Client: My target is the UPF0235 protein KDB31_10990 from Acidimicrobiales: MSEAVWAQQTDRGWVLRIRVQPSAGRSKVVGEHGGALKVRVAAPANEGKANAELVRFLAKTLGVSRGSVELVSGERSRDKAVAVQCDADAIQGLASDLRGR

My starting design is this nanobody: QVQLQESGGGLVQAGGSLRLSCAASGNIFSNAIMGWYRQAPGKEREFVAGINIFSTDYADSVKGRFTISRDNAKNTVYLQMNSLKPEDTAVYYCAAKLFFRKKLYWGQGTQVTVSS

In silico complex, binder last:
Amino acid sequence: MSEAVWAQQTDRGWVLRIRVQPSAGRSKVVGEHGGALKVRVAAPANEGKANAELVRFLAKTLGVSRGSVELVSGERSRDKAVAVQCDADAIQGLASDLRGR
Amino acid sequence: QVQLQESGGGLVQAGGSLRLSCAASGNIFSNAIMGWYRQAPGKEREFVAGINIFSTDYADSVKGRFTISRDNAKNTVYLQMNSLKPEDTAVYYCAAKLFFRKKLYWGQGTQVTVSS
Repeated sequence: MSEAVWAQQTDRGWVLRIRVQPSAGRSKVVGEHGGALKVRVAAPANEGKANAELVRFLAKTLGVSRGSVELVSGERSRDKAVAVQCDADAIQGLASDLRGR
Repeated sequence: QVQLQESGGGLVQAGGSLRLSCAASGNIFSNAIMGWYRQAPGKEREFVAGINIFSTDYADSVKGRFTISRDNAKNTVYLQMNSLKPEDTAVYYCAAKLFFRKKLYWGQGTQVTVSS
């Protein structure tokens, strides 16, 4: 795969297609689901807490500040679009790890 | 700075169709959520439909009747409105929300009137 189907580059960074799975365990990237990056989120199904944890977790995972991560759609849905200001190496590294599994 | 120009409004009978267009200045679609809002007389402006690079979203009142789409080459967003009802009568506004900015940019609006 030449590019991750869940990530589209923009001139300001990236937009990610995310499928969220609420969990009592810790947050982690768990794979791909229907053209989306599937992310287990350590928060109750309560949308405000789950959205905040998703933003925190993606910022940590991609090595950027929380201000570089914005939920852009799907506030009350498991299917979300998230804008991130990160370099391509962060996206490519995550995509390569998922494909190497 | 961002300029949005709507077109395609008019008078139509109930059950009819209209297609609205919104031409945007510059090449902003990769960095924005584009959408349509509407405002009927005496009411607050309400969300109708939105589109980003991965997905579309609709207000419940228009699902199955309205379709939002975009043409990136023309930098234009469309709203296909089918099975129109008198309750759809409103000024329709194109809007853009640029990522990492709080301000919404608005077009001038186009009147849609659906007669019984």

How does it sit?

Consultant: Mostly across the target's strands. Numbering each chain sequentially, the binder's CDR1 meets target Thr10 and Val72, CDR2 covers the area around target Val15, and CDR3 lies by target Glu70 and Ala83. All structures and outcomes here are computed, not measured. This design is our first reference, the best so far, on which each candidate is built.

Client: Binder Asn52 hydrogen-bonds to target Ser73, and Phe54 rests on target Gln8, Val15, Leu16 and Arg17. Does changing asparagine 52 to leucine and phenylalanine 54 to tyrosine weaken predicted binding?

Consultant: It is predicted to be no weaker, just about equivalent, so the reference stays. Leu52 only grazes target Val72 and Ala81, and Tyr54 leans on target Arg17. The lost hydrogen bond seems dispensable.

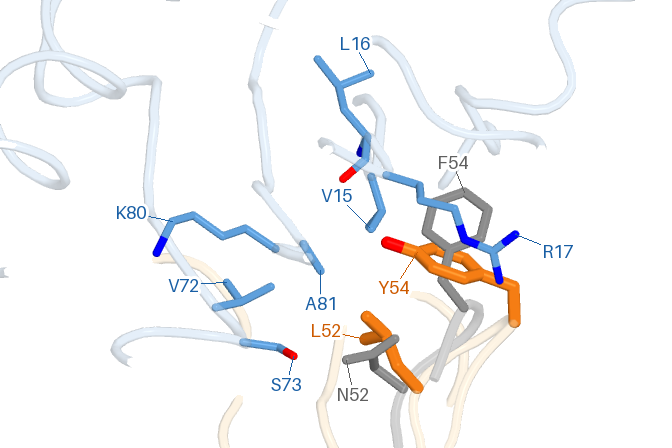
Leu52 and Tyr54 near target Arg17 and Ser73, with old side chains gray, new ones orange and target residues blue. Each close-up shows one of several predicted models, with close polar atoms joined by dashes; the text goes by what most predictions agree on, which may be fewer bonds.

Client: Binder Ser30 touches target Thr10, Ile53 touches target Gln8 and Val15, and Lys97 forms a salt bridge with target Glu70. Do serine 30 to asparagine, isoleucine 53 to leucine and lysine 97 to aspartate strengthen or weaken the modelled complex?

Consultant: They weaken it in the prediction. No reliable pose emerges, but Asp97 would plausibly repel the target's glutamate.

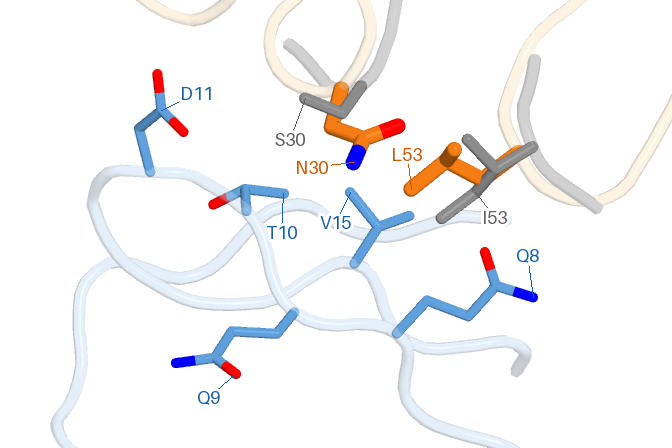
Replacements Asn30 and Leu53 near target Gln8, Thr10 and Val15.

Client: Binder Asn31 hydrogen-bonds to target Thr10. How is recognition affected by asparagine 31 to tyrosine, with serine 30 to asparagine and isoleucine 53 to glycine?

Consultant: Predicted recognition suffers, and the binder's placement is uncertain. Glycine offers no side chain to cover target Val15, which may contribute.

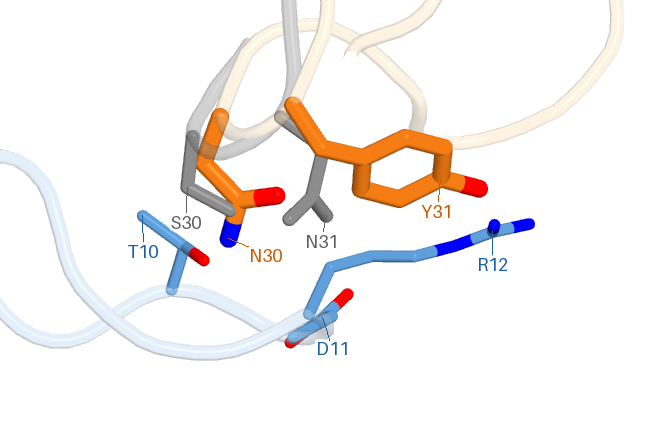
Replacements Asn30 and Tyr31 near target Thr10, Asp11 and Arg12.

Client: Categorise the expected effect of asparagine 31 to methionine with phenylalanine 54 to tyrosine, at those same contacts.

Consultant: Affinity-reducing, as modelled, with no dependable pose. Since Tyr54 is tolerated in the first candidate, I suspect the loss of the binder's polar Asn31.

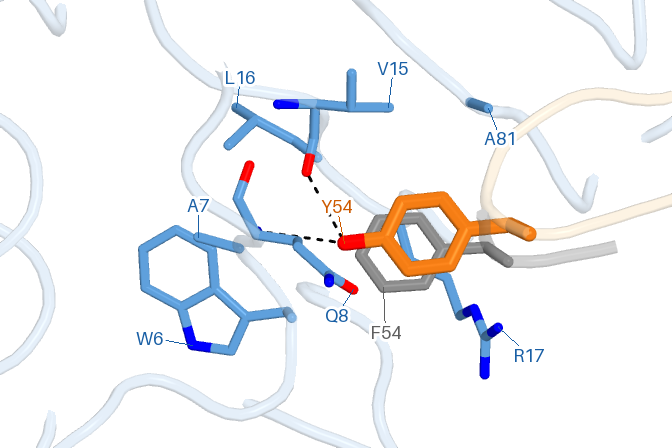
Replacement Tyr54 near target Gln8, Val15 and Arg17.

Client: Binder Phe99 lies against target Val15, Val72 and Ala83. Would phenylalanine 99 to methionine, asparagine 31 to glutamate and lysine 97 to histidine give a weaker predicted binder?

Consultant: Yes, weaker by prediction. Its contacts are unresolved, though mostly uncharged histidine would probably be a poor partner for target Glu70.

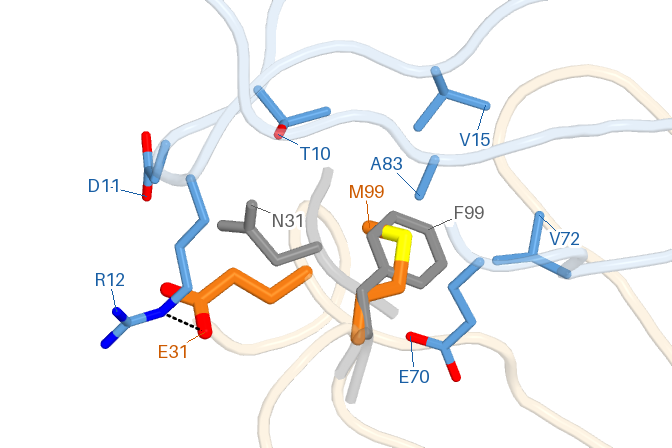
Replacements Glu31 and Met99 near target Asp11, Val15 and Val72.

Client: Binder Ile33 touches target Val72. Do isoleucine 33 to valine, isoleucine 53 to glutamate and phenylalanine 54 to tryptophan strengthen or weaken the computed complex?

Consultant: They are predicted to weaken it greatly. Without a trustworthy pose, I can only suggest that charge and extra bulk fit badly around target Val15.

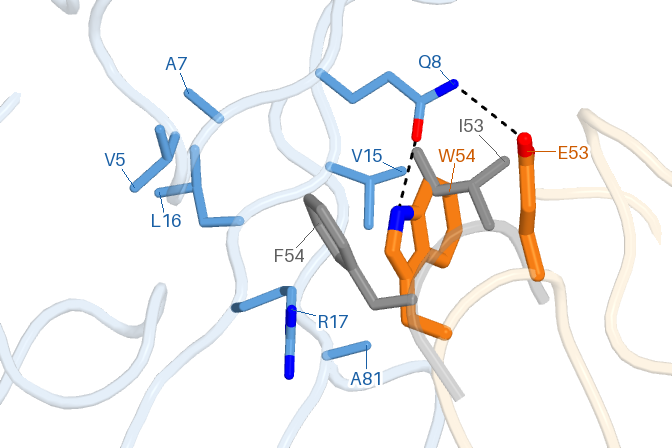
Replacements Glu53 and Trp54 near target Gln8, Val15 and Arg17.

Client: Binder Phe100 nestles among target Ser68 to Glu70 and Ala83 to Gln85, with a backbone hydrogen bond to Glu70. What do phenylalanine 100 to tyrosine and asparagine 52 to histidine do to recognition?

Consultant: Computed recognition suffers badly, leaving no clear placement. The site around binder Phe100 may not accommodate an added hydroxyl.

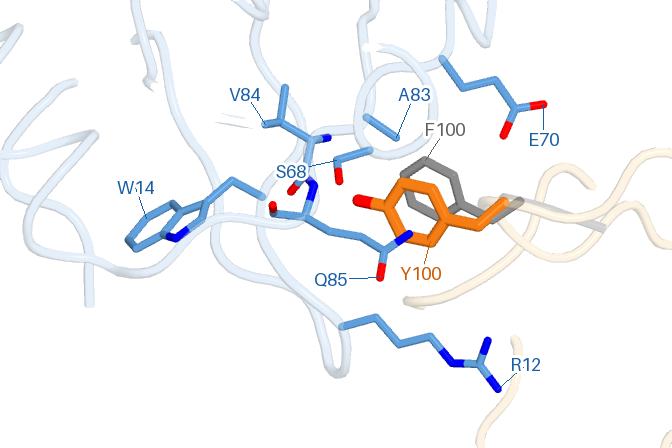
Replacement Tyr100 near target Ser68, Glu70 and Gln85.

Client: How would the predictions class phenylalanine 54 to tryptophan with phenylalanine 100 to tyrosine, altering both those ring contacts?

Consultant: As sharply affinity-reducing, with no credible modelled pose. Both replacements appear in earlier heavy losses, never alone, so either could be responsible.

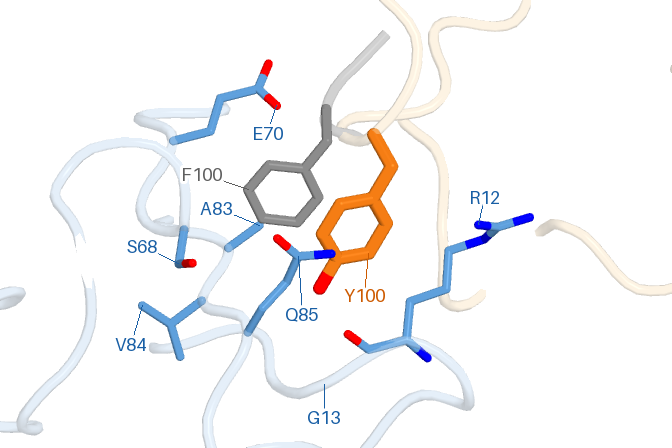
Replacement Tyr100, laid onto the reference pose, near target Glu70 and Ala83.

Client: Binder Arg101 has no steady target contact. Is binding expected to weaken with arginine 101 to threonine, phenylalanine 54 to lysine and phenylalanine 99 to arginine?

Consultant: Yes, expect it to be far weaker. The pose is unsettled, but two rings covering target Val15 become positive charges, which are probably costly to bury.

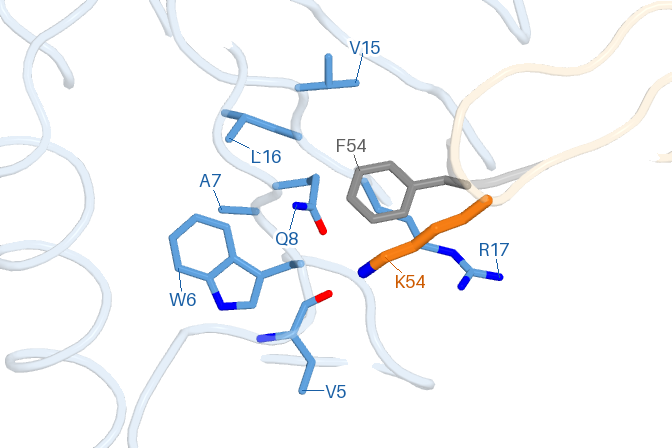
Replacement Lys54, laid onto the reference pose, near target Val15 and Arg17.

Client: Returning to the contacts with target Thr10 and Glu70, do asparagine 31 to leucine and phenylalanine 100 to histidine strengthen or weaken the predicted complex?

Consultant: They weaken it severely in the prediction, and no firm pose appears. Leucine's side chain cannot hydrogen-bond, and histidine may be too polar to stand in for Phe100.

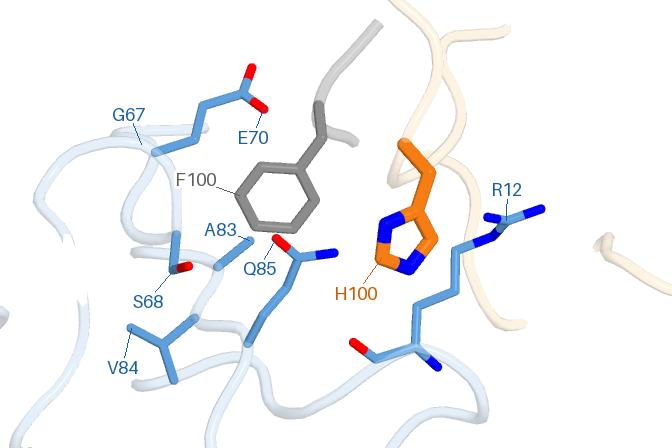
Replacement His100, laid onto the reference pose, near target Ser68 and Ala83.

Client: At the contacts with target Ser73 and Val15, how do asparagine 52 to isoleucine and phenylalanine 54 to glutamine affect recognition?

Consultant: Predicted recognition looks essentially the same, so the starting design remains the reference. Ile52 rests against target Val72 and Ser73, and Gln54 hydrogen-bonds to target Gln8. Binder Asn31 loses its bond to target Thr10, while Ser30 gains one to target Asp11. These exchanges may offset the missing ring.

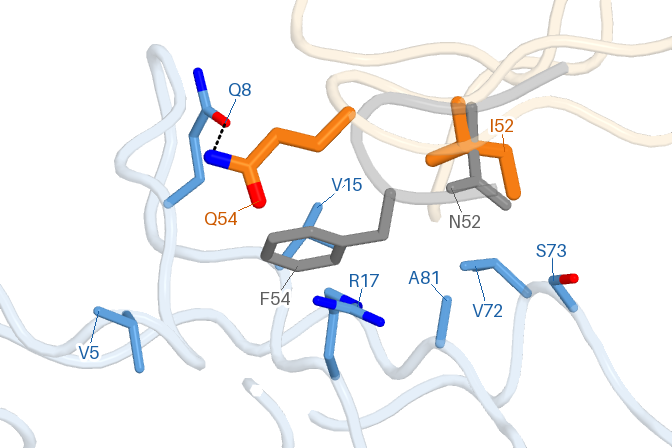
Replacements Ile52 and Gln54 near target Gln8, Val72 and Ser73.

Client: Categorise the prediction for isoleucine 53 to valine, beside target Gln8 and Val15, with arginine 101 to glutamate, at the unengaged position.

Consultant: Affinity-enhancing, as computed, and this becomes the reference. Val53 keeps both contacts, and Glu101 forms a salt bridge with target Arg12. That arginine also gains hydrogen bonds, involving backbone atoms, with binder Asn31 and Phe99. The charge reversal plausibly secures this target loop, though valine's share cannot be separated.

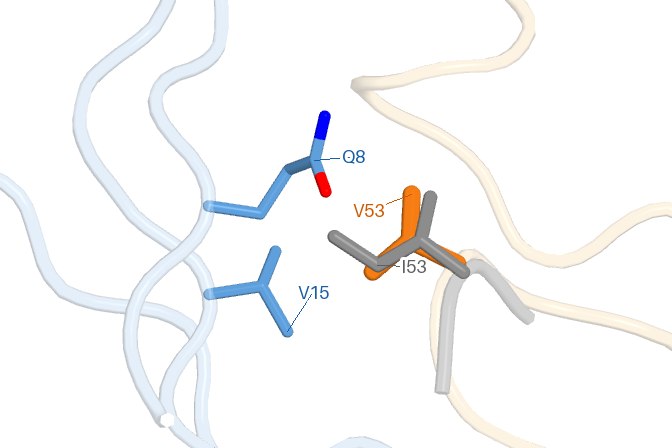
Replacement Val53 near target Gln8 and Val15.

Client: Now binder Asn31 engages target Thr10 to Arg12, Phe54 touches target Ala7 and Val15 to Arg17, and Phe99 retains its hydrophobic patch. Do asparagine 31 to isoleucine, phenylalanine 54 to leucine and phenylalanine 99 to tyrosine weaken predicted binding?

Consultant: Yes, the prediction is weaker. Ile31 makes no lasting contact, Leu54 touches target Arg17 and Ala81, and Tyr99 keeps the patch but loses the bond to target Arg12. Binder Ser30, Asn52 and Ser55 also lose contacts. Releasing the target loop may loosen the wider fit.

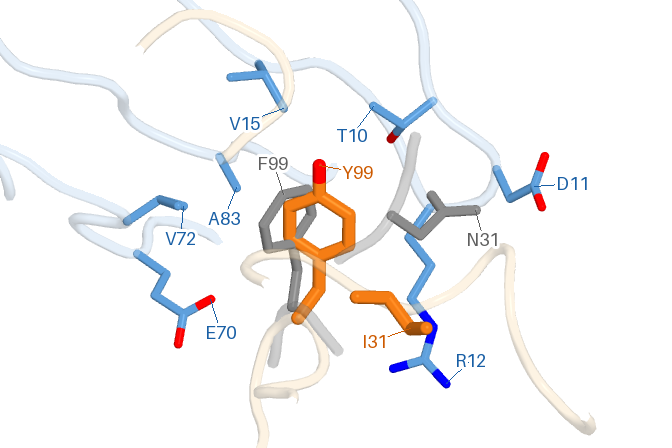
Replacements Ile31 and Tyr99 near target Asp11, Arg12 and Val72.

Client: In the reference, binder Ser30 touches target Thr10 and Ser55 hydrogen-bonds to target Ser73. Do serine 30 to asparagine and serine 55 to isoleucine strengthen or weaken the modelled complex?

Consultant: They are predicted to strengthen it greatly, and both carry forward. Ile55 lies against target Asp79, Lys80 and Ala81, while Asn30 just brushes target Thr10. Binder Phe54 adds target Trp6 and Gln8, Asn31 trades contacts with target Thr10 and Arg12 for a bond to Asp11, and binder Asn52 leaves target Val72. Isoleucine's new packing seems the likelier cause.

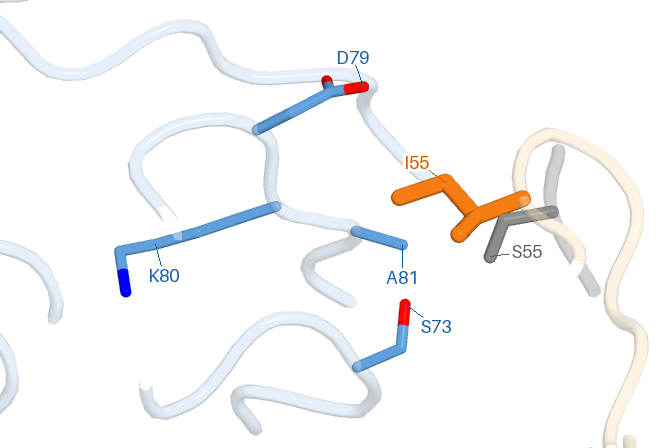
Replacement Ile55 near target Ser73, Asp79, Lys80 and Ala81.

Client: Binder Asn31 now holds target Asp11, and Phe99 meets target Arg12, Val15, Val72 and Ala83. What happens to recognition with asparagine 31 to serine and phenylalanine 99 to leucine?

Consultant: Modelled recognition is about the same, so the reference stands. Leu99 keeps the backbone bond to target Arg12 and touches it and Ala83. Binder Ser31 and Leu98 also meet that arginine, and Asn52 regains target Val72, perhaps compensating for the smaller side chains.

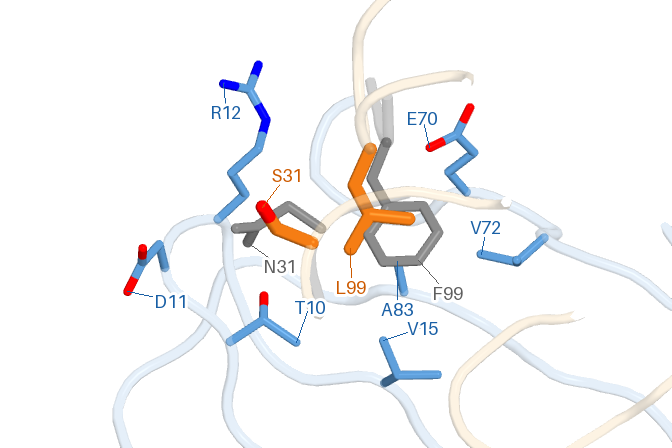
Replacements Ser31 and Leu99 near target Asp11, Arg12 and Ala83.

Client: Binder Ile33 touches target Val72, Phe54 spans target Trp6 to Gln8 and Val15 to Arg17, and Phe99 sits as before. Categorise the prediction for isoleucine 33 to glutamine, phenylalanine 54 to tyrosine and phenylalanine 99 to tyrosine.

Consultant: Affinity-enhancing, as predicted, giving a new reference. Gln33 still touches target Val72. Tyr54 keeps the ring's contacts and adds hydrogen bonding to the target backbone from Val5 to Gln8. Tyr99 gains target Thr10 but loses the Arg12 bond. Tyr54's hydroxyl may explain the gain, although earlier candidates carrying it do not improve, so context probably matters.

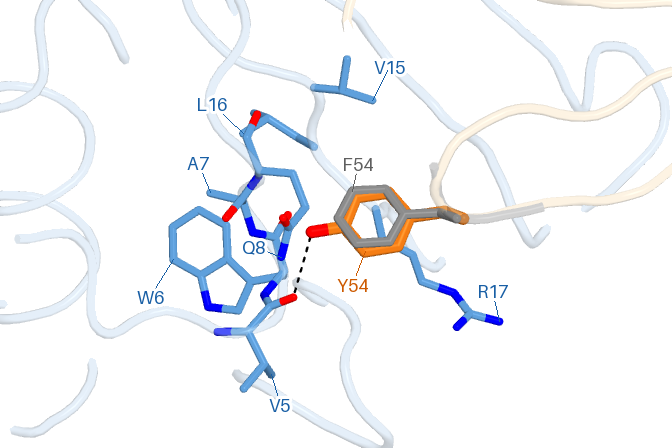
Replacement Tyr54 near target Val5 to Gln8 and Val15 to Arg17.

Client: Binder Val53 touches target Gln8 and Val15, and Ile55 covers target Asp79 to Ala81. Do valine 53 to tyrosine and isoleucine 55 to glutamate make a weaker predicted binder?

Consultant: Yes, far weaker by prediction, with no convincing pose. Tyrosine may crowd its site, and glutamate may be repelled by target Asp79.

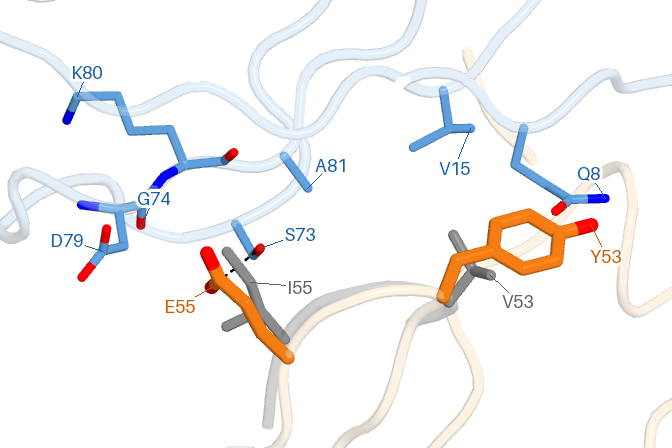
Replacements Tyr53 and Glu55 near target Val15, Asp79 and Lys80.

Client: Which design is best overall?

Consultant: The one carrying Asn30, Gln33, Val53, Tyr54, Ile55, Tyr99 and Glu101, predicted to bind far better than the start, with a confidently modelled interface: QVQLQESGGGLVQAGGSLRLSCAASGNIFNNAQMGWYRQAPGKEREFVAGINVYITDYADSVKGRFTISRDNAKNTVYLQMNSLKPEDTAVYYCAAKLYFEKKLYWGQGTQVTVSS

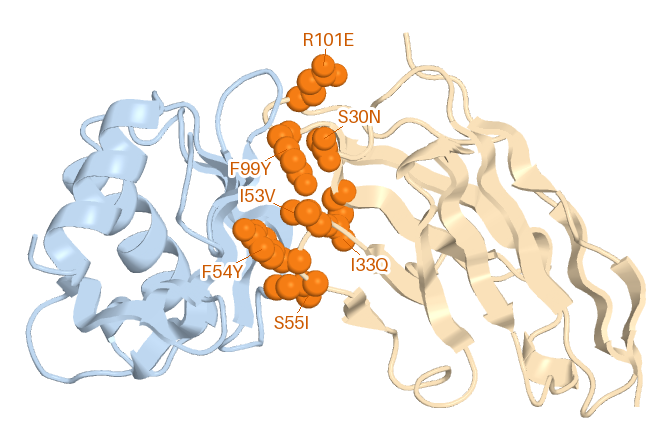
The final complex, target pale blue and binder pale orange, with side chains that differ from the start as orange spheres.

Client: What does this target want from a binder?

Consultant: The predictions favor hydrophobic cover for its strands, edged with polar contacts. In the binder's CDR2, that means compact, branched Val53 on target Val15, Tyr54 reaching the target backbone, and Ile55 against target Asp79 to Ala81. In CDR3, they favor Lys97 opposite target Glu70, a ring or leucine at 99 by target Ala83, and an unchanged Phe100. Binder position 31 suits small polar asparagine or serine, while 52 is more forgiving. Glu101 accompanies a gain, but its salt bridge is not among the final contacts.

They disfavor charge at binder positions 53 to 55 or 99, tryptophan at 54, large or greasy residues at 31, and replacing Lys97 or Phe100. Every candidate combines replacements, so each of these preferences remains an inference.